# Interface mutations in a minibinder against a halobacterial DUF1326 protein

The target is a DUF1326 domain-containing protein from Halobacteria, possibly a single domain of it, with the sequence: MEKEWIIEGDYVEACNCDVACQCVWMEPPDDDVCTVSLAWHIEEGRYGDVDLSGVDVGMLISTDEGVMFAPETEWDVVLLVDETADDDQREAIEDIYSGRAGGIWAPVADTHVRSVDVTTVPISFSRDGSDFSVEIGDAVEMDASGAVGFNEEVGTVSPHPLTKSTEVQTGKSTTATVSYDDRFTWDVSGNNAYLGDFELANS

The starting design is a minibinder of 77 residues: QNLFLITQEELEKRSPEFQQYHFLFMKLSQRTQREMQITLSEEDQEELSQMFLDWFYNQDIPPKEFLRQFEEEIRRR

Predicted starting complex, target first:
């Protein structure tokens, strides 16, 4: 029996498409590929007996040309784990996000992921309502806010494939820069952000 | 069971793996129907649903290969 896990908290992503990014509906990206940085702040979480509350997780994805979620499209991935995580927490995050512990990351890894680089870095994640600010080492800077619609409310998308949330907010980044290595370097500031709550579990 | 007609409430009772593969199943079907300008009959939907269920519970081929075969099956409409 694999260990039971559940994580929930705050989520933000910033990518290269205009608002609202159509990749979640199996449509071609604006620039032929998807380049996206993502971050999770775990408010409450566990992996068996391991408490994951307070752990931050980052991810970078760069895809081949094509529709991101099409079965033929491969992804290169960097998983960035909060350096304040202890050894048990880090192993839990790696098991969850690699898909080895089931949940949504299992089919994602089995279908799309070609390569994974895993590293630990300092992560700073803050949220004030619909305003998100994330720094991940020297590699990632994301500032993003919900986009206010005609009725003065922030627009939403439901469902969203990577959060299992029934509803995430649509928004824009004011800053979205990535500089990890030659394969993961971009500035997509001013483009799409999805942001809000997440809940992921393996049951 | 016709997985094209599954309710959100019923889908949420399935494992996260089922839900994600169902998402891919539905979106790939929608893309292929649009590209070929076809609409799947209820009989086609039931056959394709059974194909998905047989694969998901046996997993005797990798997901990428299954999804490729699934797309080809739709194109045979």
């Amino acid at each position: 029996m694999e260990k039971e896990w559940i994580i929930e908290g705050d989520y933000v992503e910033a990518c290269n498409c205009d608002v609202a990014c159509q990749c979640v509906w199996m449509e071609p990206p604006d620039d032929d590929v998807c380049t996206v940085s993502l971050a999770w702040h775990i408010e409450e979480g566990r992996y068996g007996d391991v408490d994951l509350s307070g752990v931050d997780v980052g991810m970078l994805i760069s895809t081949d040309e094509g529709v991101m979620f099409a079965p033929e499209t491969e992804w290169d991935v960097v998983l960035l784990v909060d350096e304040t995580a202890d050894d048990d927490q880090r192993e839990a995050i790696e098991d969850i996000y690699s898909g080895r512990a089931g949940g949504i990351w299992a089919p994602v890894a089995d279908t799309h992921v070609r390569s994974v680089d895993v590293t630990t870095v300092p992560i700073s994640f803050s949220r004030d309502g619909s305003d998100f600010s994330v720094e991940i080492g020297d590699a990632v800077e994301m500032d993003a806010s919900g986009a206010v619609g005609f009725n003065e409310e922030v627009g939403t998308v439901s469902p969203h494939p990577l959060t299992k949330s029934t509803e995430v907010q649509t928004g824009k980044s004011t800053t979205a820069t990535v500089s990890y290595d030659d394969r993961f370097t971009w500035d997509v500031s001013g483009n799409n952000a999805y942001l809000g709550d997440f809940e992921l579990a393996n049951s | 069971q016709n997985l094209f007609l599954i309710t959100q409430e019923e889908l949420e009772k399935r494992s996260p793996e089922f839900q994600q593969y169902h998402f891919l199943f539905m979106k790939l079907s929608q893309r292929t129907q649009r590209e070929m300008q076809i609409t799947l009959s209820e009989e086609d939907q039931e056959e394709l649903s059974q194909m998905f269920l047989d694969w998901f519970y046996n997993q005797d081929i990798p997901p990428k290969e299954f999804l490729r075969q699934f797309e080809e099956e739709i194109r045979r409409r």

The site on the target combines a helical stretch, including Ile104, Pro107, Val108, Asp110, Thr111 and His112, with loops that supply Met26 and the run from Phe69 to Glu74. It offers both nonpolar surface and acidic side chains. All structures and outcomes described here are computed predictions, and none has been confirmed by experiment.

Each mutant is made from, and compared with, the baseline, meaning the best design up to that point. Mutations always refer to the binder.

## Y21F

Y21F removes the hydroxyl from Tyr21 in the binder's second helix. The starting design cannot be placed reliably on the target, so this tyrosine has no assignable partners. The mutant ranks worse and is dropped. Its placement is also uncertain, which leaves no contacts to explain the decline.

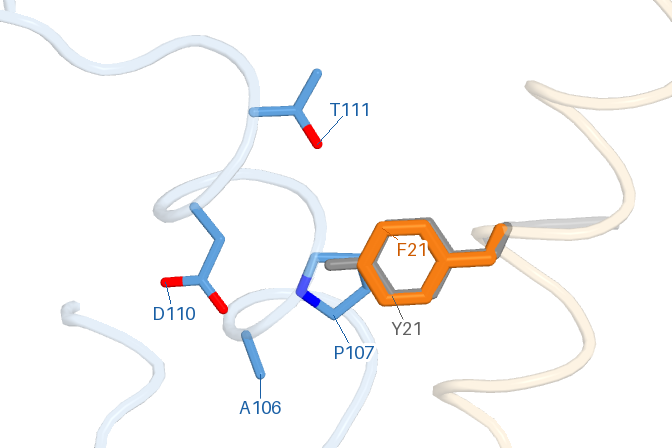
Y21F is shown with the old side chain in gray, the new one in orange, and target residues Ala106, Pro107, Asp110 and Thr111 in blue. Each close-up shows one of several predicted models, with close polar atoms joined by dashes; the discussion ignores those that don't recur across predictions.

## L28V

L28V shortens Leu28, another second-helix residue whose starting contacts are undefined. The mutation is predicted to be harmless but brings no gain, and it is not kept. Val28 lies against the target's Pro71, a nonpolar contact that apparently adds little.

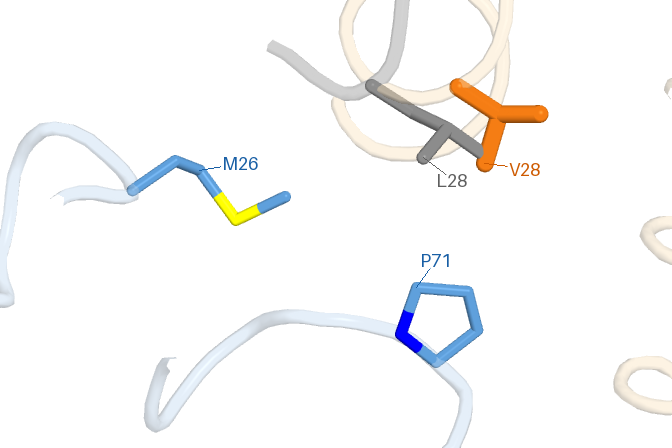
L28V is shown beside Met26 and Pro71 of the target.

## K64R

In the binder's fourth helix, K64R exchanges one positive side chain for another; the partners of Lys64 are likewise unresolved. The ranking stays about the same, and lysine remains. Arg64 meets the target's Glu74 and Thr111, forming a salt bridge with the former and hydrogen bonds to the backbone of Thr111 and His112. These plausible interactions do not translate into a better result.

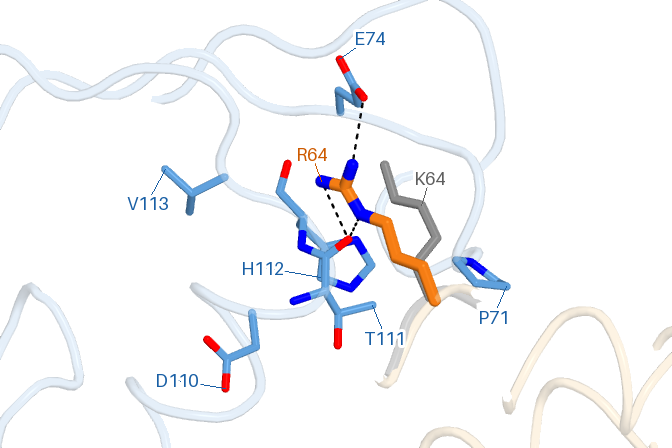
K64R is shown with target residues including Glu74, Thr111 and His112.

## Q20Y

Q20Y puts an aromatic ring in place of Gln20, a flexible, polar residue of the second helix with no dependable contacts. This mutant is far more likely to bind, by the model, and becomes the baseline. Tyr20 rests against Ile104, Pro107 and Val108 of the target and forms a hydrogen bond with its His112. Tyrosine probably suits this spot because its rigid ring covers nonpolar surface while holding a hydroxyl within reach of the histidine.

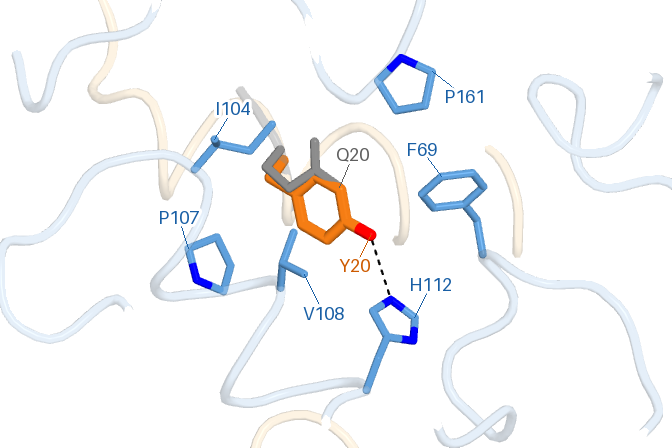
Q20Y appears among target residues including Ile104, Pro107, Val108 and His112.

## Y21H and K64E

Y21H replaces the tyrosine that now lies against the target's Pro107. K64E reverses the charge of a lysine that donates hydrogen bonds to the target backbone at Pro71 and Thr111. Together they rank far worse, and both are discarded. The binder no longer has a well-defined position on the target. A smaller ring at position 21 and the loss of a donor at position 64 could both contribute, but their effects cannot be separated.

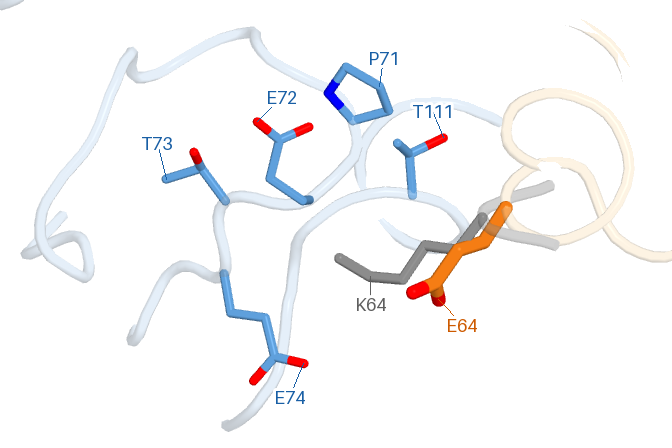
K64E is drawn near the target's Pro71, Glu72, Glu74 and Thr111.

## L28V and K64E

Here K64E, again removing the lysine's bonds to the target backbone, accompanies L28V, which shortens a leucine that only grazes the target's Pro71. The pair is predicted to be harmful and is not retained. Val28 sits against Pro71, while Glu64 makes only marginal contact with the target's Pro71, Asp110 and Thr111. Glutamate is the likelier cause, since it cannot donate the lysine's hydrogen bonds and brings negative charge to an acidic surface. However, L28V was neutral only in the starting design, so the attribution is tentative.

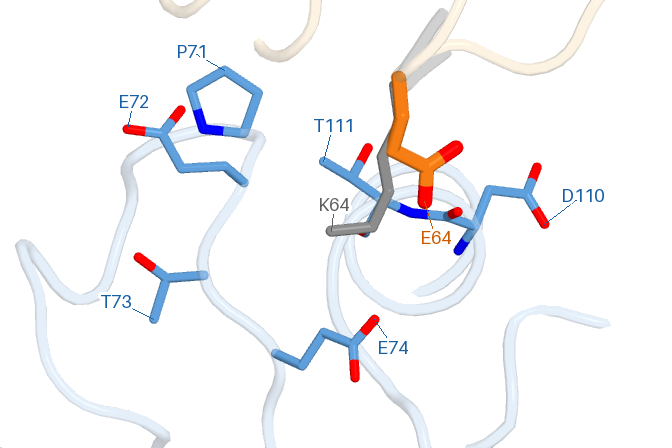
K64E is shown with target residues including Pro71, Glu74, Asp110 and Thr111.

## K64R in the Tyr20 background

K64R is now made where Lys64 has defined partners, the target backbone at Pro71 and Thr111. It is expected to leave affinity essentially unchanged, so the baseline stands. Arg64 contacts the target's Thr111 and Glu74 and forms a salt bridge with the glutamate. One set of polar interactions seems to substitute for another, consistent with a position that accepts either positive residue.

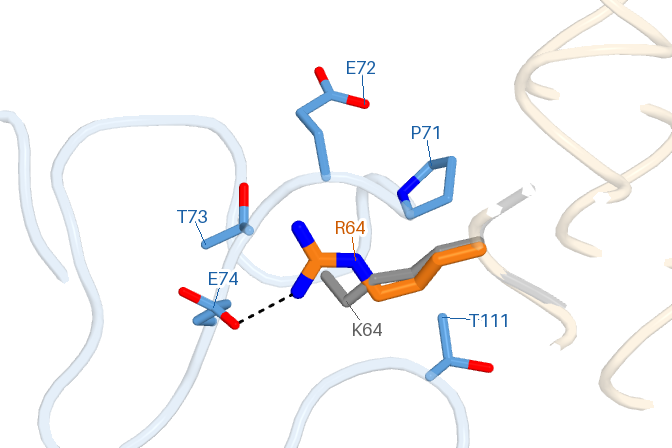
K64R appears beside Thr111 and the Pro71 to Glu74 loop of the target.

## K27Y

K27Y introduces a ring at Lys27, a second-helix residue that leans on the target's Met26. The mutant is superior by the score and is carried forward. Tyr27 keeps the Met26 contact and extends to Ala70 and Pro71 of the target. Elsewhere, binder Leu28 settles against Pro71, while binder Lys64 loses its hydrogen bond to that residue. The likely advantage is that a broad ring spans the nonpolar parts of both loops better than a slender, charged lysine.

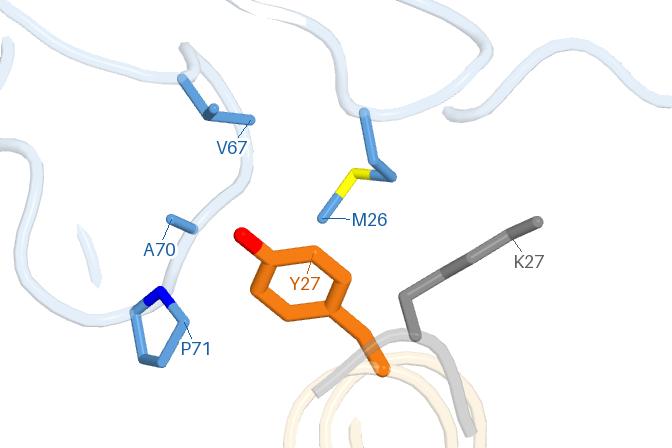
K27Y is shown with Met26, Val67, Ala70 and Pro71 of the target.

## Y20L

Y20L substitutes leucine for the tyrosine that touches the target's Ile104, Pro107, Val108 and His112 and hydrogen bonds to the last. The mutation is expected to reduce affinity sharply, and tyrosine stays. Leu20 retains the nonpolar partners but loses His112 altogether, and binder Pro16 parts from the target's Asn202. Hydrophobicity alone therefore seems insufficient here, although the value of the ring cannot be separated from that of its hydroxyl.

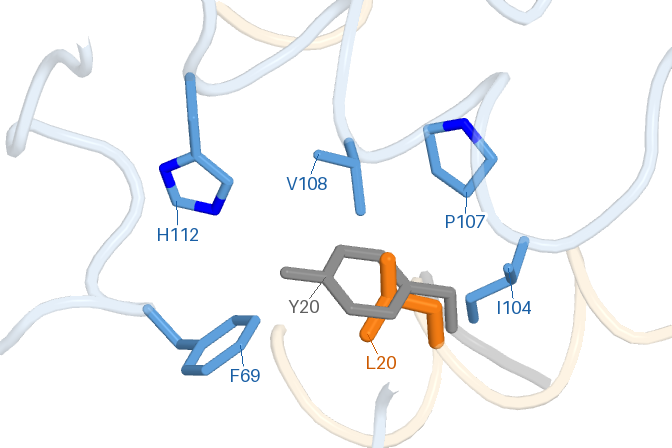
Y20L is drawn among the target's Phe69, Ile104, Pro107, Val108 and His112.

## Y21R

Y21R places a long, positive side chain where Tyr21 meets the target's Pro107. The mutant ranks about level with the baseline and is not adopted. Arg21 preserves that contact and adds a salt bridge to the target's Asp110, while binder Leu24 reaches the target's Thr111. In exchange, binder Glu17 loses its contact and backbone hydrogen bond with the target's Gly103, and binder Tyr20 fits less closely against the target's His112. The gains and losses may simply cancel.

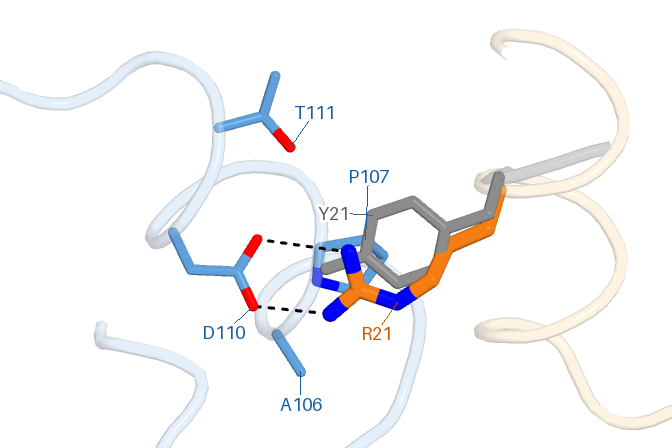
Y21R is shown near target residues Ala106, Pro107, Asp110 and Thr111.

## E17P and L67F

E17P replaces a second-helix glutamate that touches the target's Gly102, Gly103 and Pro107 and hydrogen bonds to the Gly103 backbone. L67F enlarges a fourth-helix leucine lying against the target's Pro71. The combination is predicted to be helpful, and both mutations enter the baseline.

Pro17 retains only the Pro107 contact, and Phe67 stays on Pro71. Binder Leu24 takes over from Leu28 against Pro71, binder Pro63 meets the target's Thr111, and binder Lys64 regains its bond to the Pro71 backbone while losing a salt bridge to the target's Glu74. Proline may stiffen the beginning of its helix, and phenylalanine may cover Pro71 more fully, but neither mutation is tested alone.

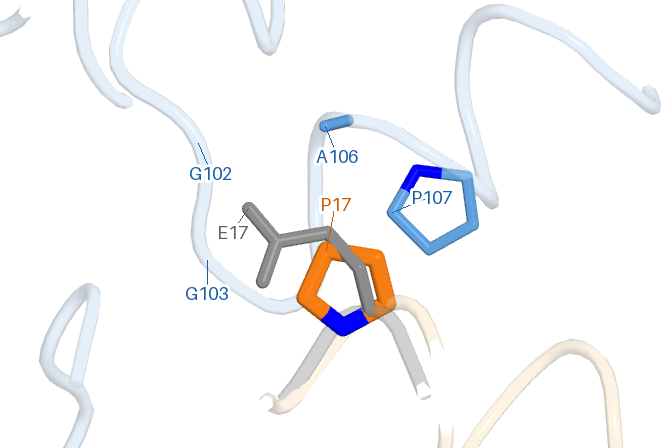
E17P appears with Gly102, Gly103, Ala106 and Pro107 of the target.

## M36Q

M36Q makes a polar substitution farther along the second helix, where Met36 has no persistent contact with the target. The predicted effect is neutral, and methionine is kept. Gln36 also finds no lasting partner, as would be expected of a position outside the interface.

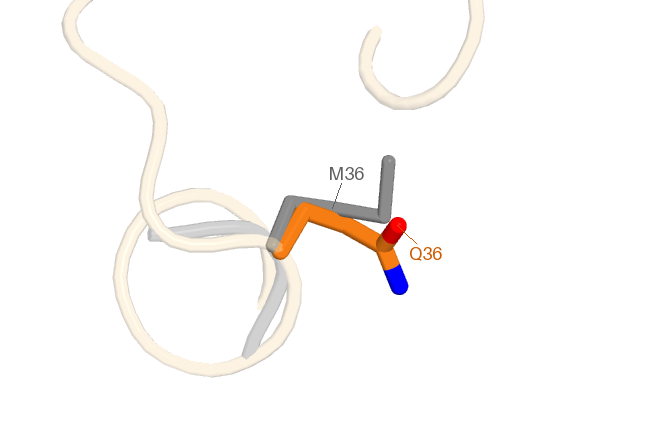
M36Q is shown with no target residue close enough to be drawn.

## Y20L and F23I

This mutant removes two aromatic rings. Y20L replaces the tyrosine that bonds to the target's His112 and now touches Phe69 as well as Ile104, Pro107 and Val108. F23I replaces a phenylalanine resting on the target's Met26 and Phe69. The result is far inferior by the score and is set aside. Leu20 reaches only Ile104 and Pro107, and Ile23 only Met26. Since Y20L alone was very damaging in an earlier baseline, it could account for much of the loss; the share due to F23I is unknown.

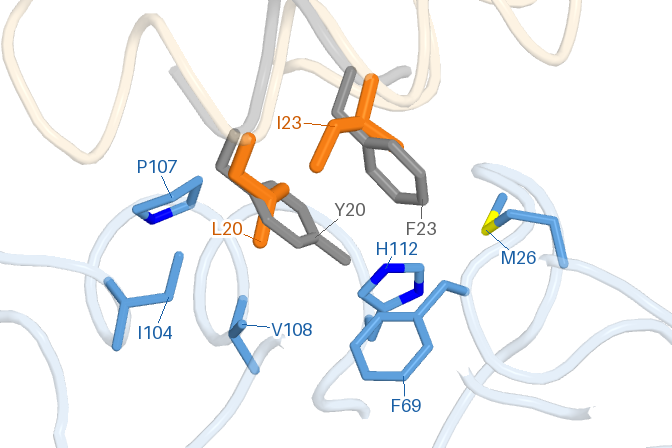
Y20L and F23I are drawn with target residues including Met26, Phe69, Ile104, Pro107 and His112.

## F23Y

F23Y adds a hydroxyl to the ring that contacts the target's Met26 and Phe69. By the model, the mutant is about as likely to bind as the baseline, which is unchanged. Tyr23 keeps Met26 and forms a hydrogen bond to the backbone of the target's Val24, but no longer lies against Phe69. The new bond may only repay the cost of taking a hydroxyl out of water.

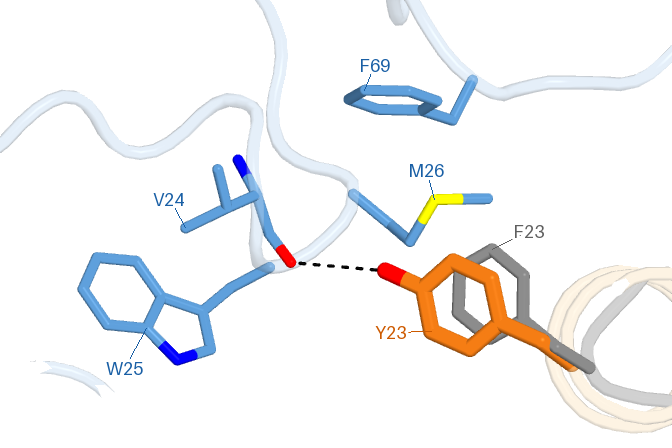
F23Y is shown beside the target's Val24, Trp25, Met26 and Phe69.

## F23Y and F67I

F23Y, at the ring touching the target's Met26 and Phe69, is next paired with F67I, which removes the ring lying on the target's Pro71. The double mutant ranks worse, so both phenylalanines remain. Tyr23 bonds to the target's Val24 backbone and touches its Met26, Phe69 and Pro161, while Ile67 still meets Pro71.

Nearby, binder Pro63 loses the target's Thr111, and binder Lys64 trades its Pro71 hydrogen bond and close fit against the target's Glu74 for a salt bridge with that glutamate. Binder Pro17 gains contact with the target's Gly103. Because F23Y alone is neutral in this baseline, the decline points to F67I or its combination with Tyr23. The smaller, branched isoleucine may seat the fourth helix less well.

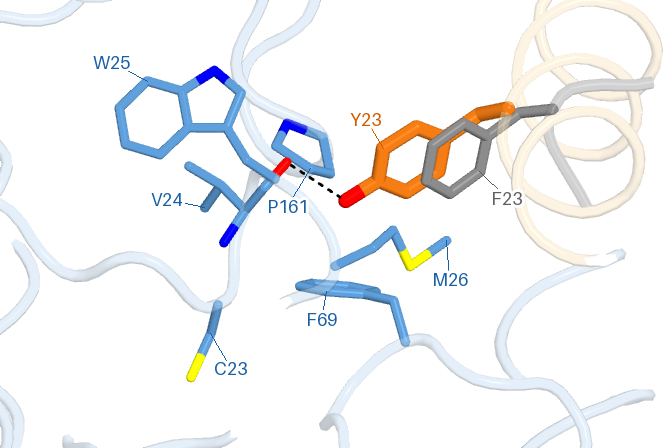
F23Y appears with target residues including Val24, Met26, Phe69 and Pro161.

## P16A

P16A replaces a second-helix proline that touches Gly103, Asn202 and Ser203 of the target. The change is predicted to be harmless, though without a benefit it is not carried forward. Ala16 keeps only Gly103, which suggests that the contacts with the end of the target chain contribute little.

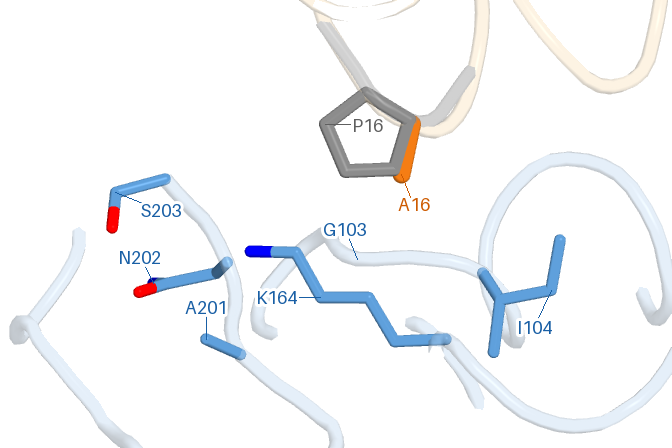
P16A is drawn near target residues including Gly103, Asn202 and Ser203.

## Y21N

Y21N puts a short amide in place of the tyrosine on the target's Pro107. This mutant is less likely to bind, by the model, and is rejected. Asn21 only brushes the proline. Tyrosine and arginine may be acceptable because both are long enough to cover it, although the earlier decline with phenylalanine, in an unreliably placed design, hints that a polar tip also matters.

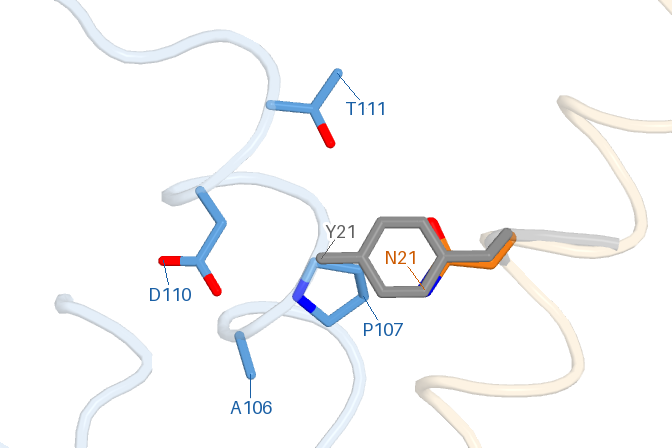
Y21N is shown with Ala106, Pro107, Asp110 and Thr111 of the target.

## F23M

F23M exchanges the ring resting on the target's Met26 and Phe69 for a flexible, nonpolar chain. The ranking hardly moves, and Phe23 is retained. Met23 touches only Met26, implying that neither aromaticity nor contact with Phe69 is essential at this position.

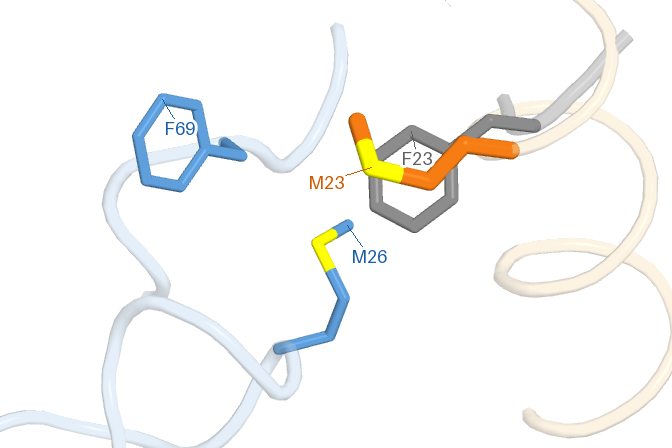
F23M appears beside the target's Met26 and Phe69.

## The design with E17P, Q20Y, K27Y and L67F

The best design of the series carries these four mutations and has the sequence: QNLFLITQEELEKRSPPFQYYHFLFMYLSQRTQREMQITLSEEDQEELSQMFLDWFYNQDIPPKEFFRQFEEEIRRR

It ranks far better than the starting design, and its interface is predicted with confidence. The binder's second helix runs from Pro16, beside the target's Gly103, to Arg31, which forms a salt bridge with the target's Glu72. Its fourth helix contributes Pro63, Lys64 and Phe67.

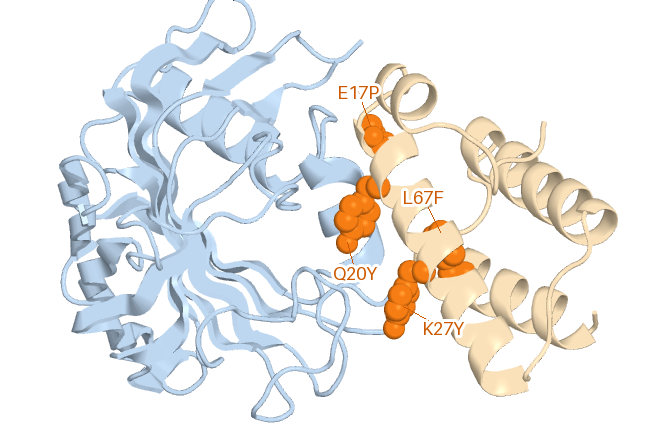
The whole final complex shows the target in pale blue and the binder in pale orange, with the side chains that differ from the start as orange spheres.

## What the predictions favor

Above all, the predictions favor tyrosine at binder position 20, where it covers the target's Ile104, Pro107 and Val108 and hydrogen bonds to His112. They also favor tyrosine at position 27, spanning the target's Met26, Ala70 and Pro71. Pro17 and Phe67 in the binder are favored as a pair, with some further support for the ring at position 67.

Binder position 21 appears to need a long side chain with a polar end, either tyrosine or arginine. Position 64 suits lysine or arginine, which can engage the target's backbone or Glu74. Position 23 accepts phenylalanine, tyrosine or methionine against the target's Met26, and alanine at 16 or glutamine at 36 makes little difference.

The choices to avoid, by these predictions, are leucine or glutamine at position 20 and asparagine or, less certainly, phenylalanine at 21. Glutamate at 64, isoleucine at 67 and histidine at 21 are also suspect, although each appears only in double mutants.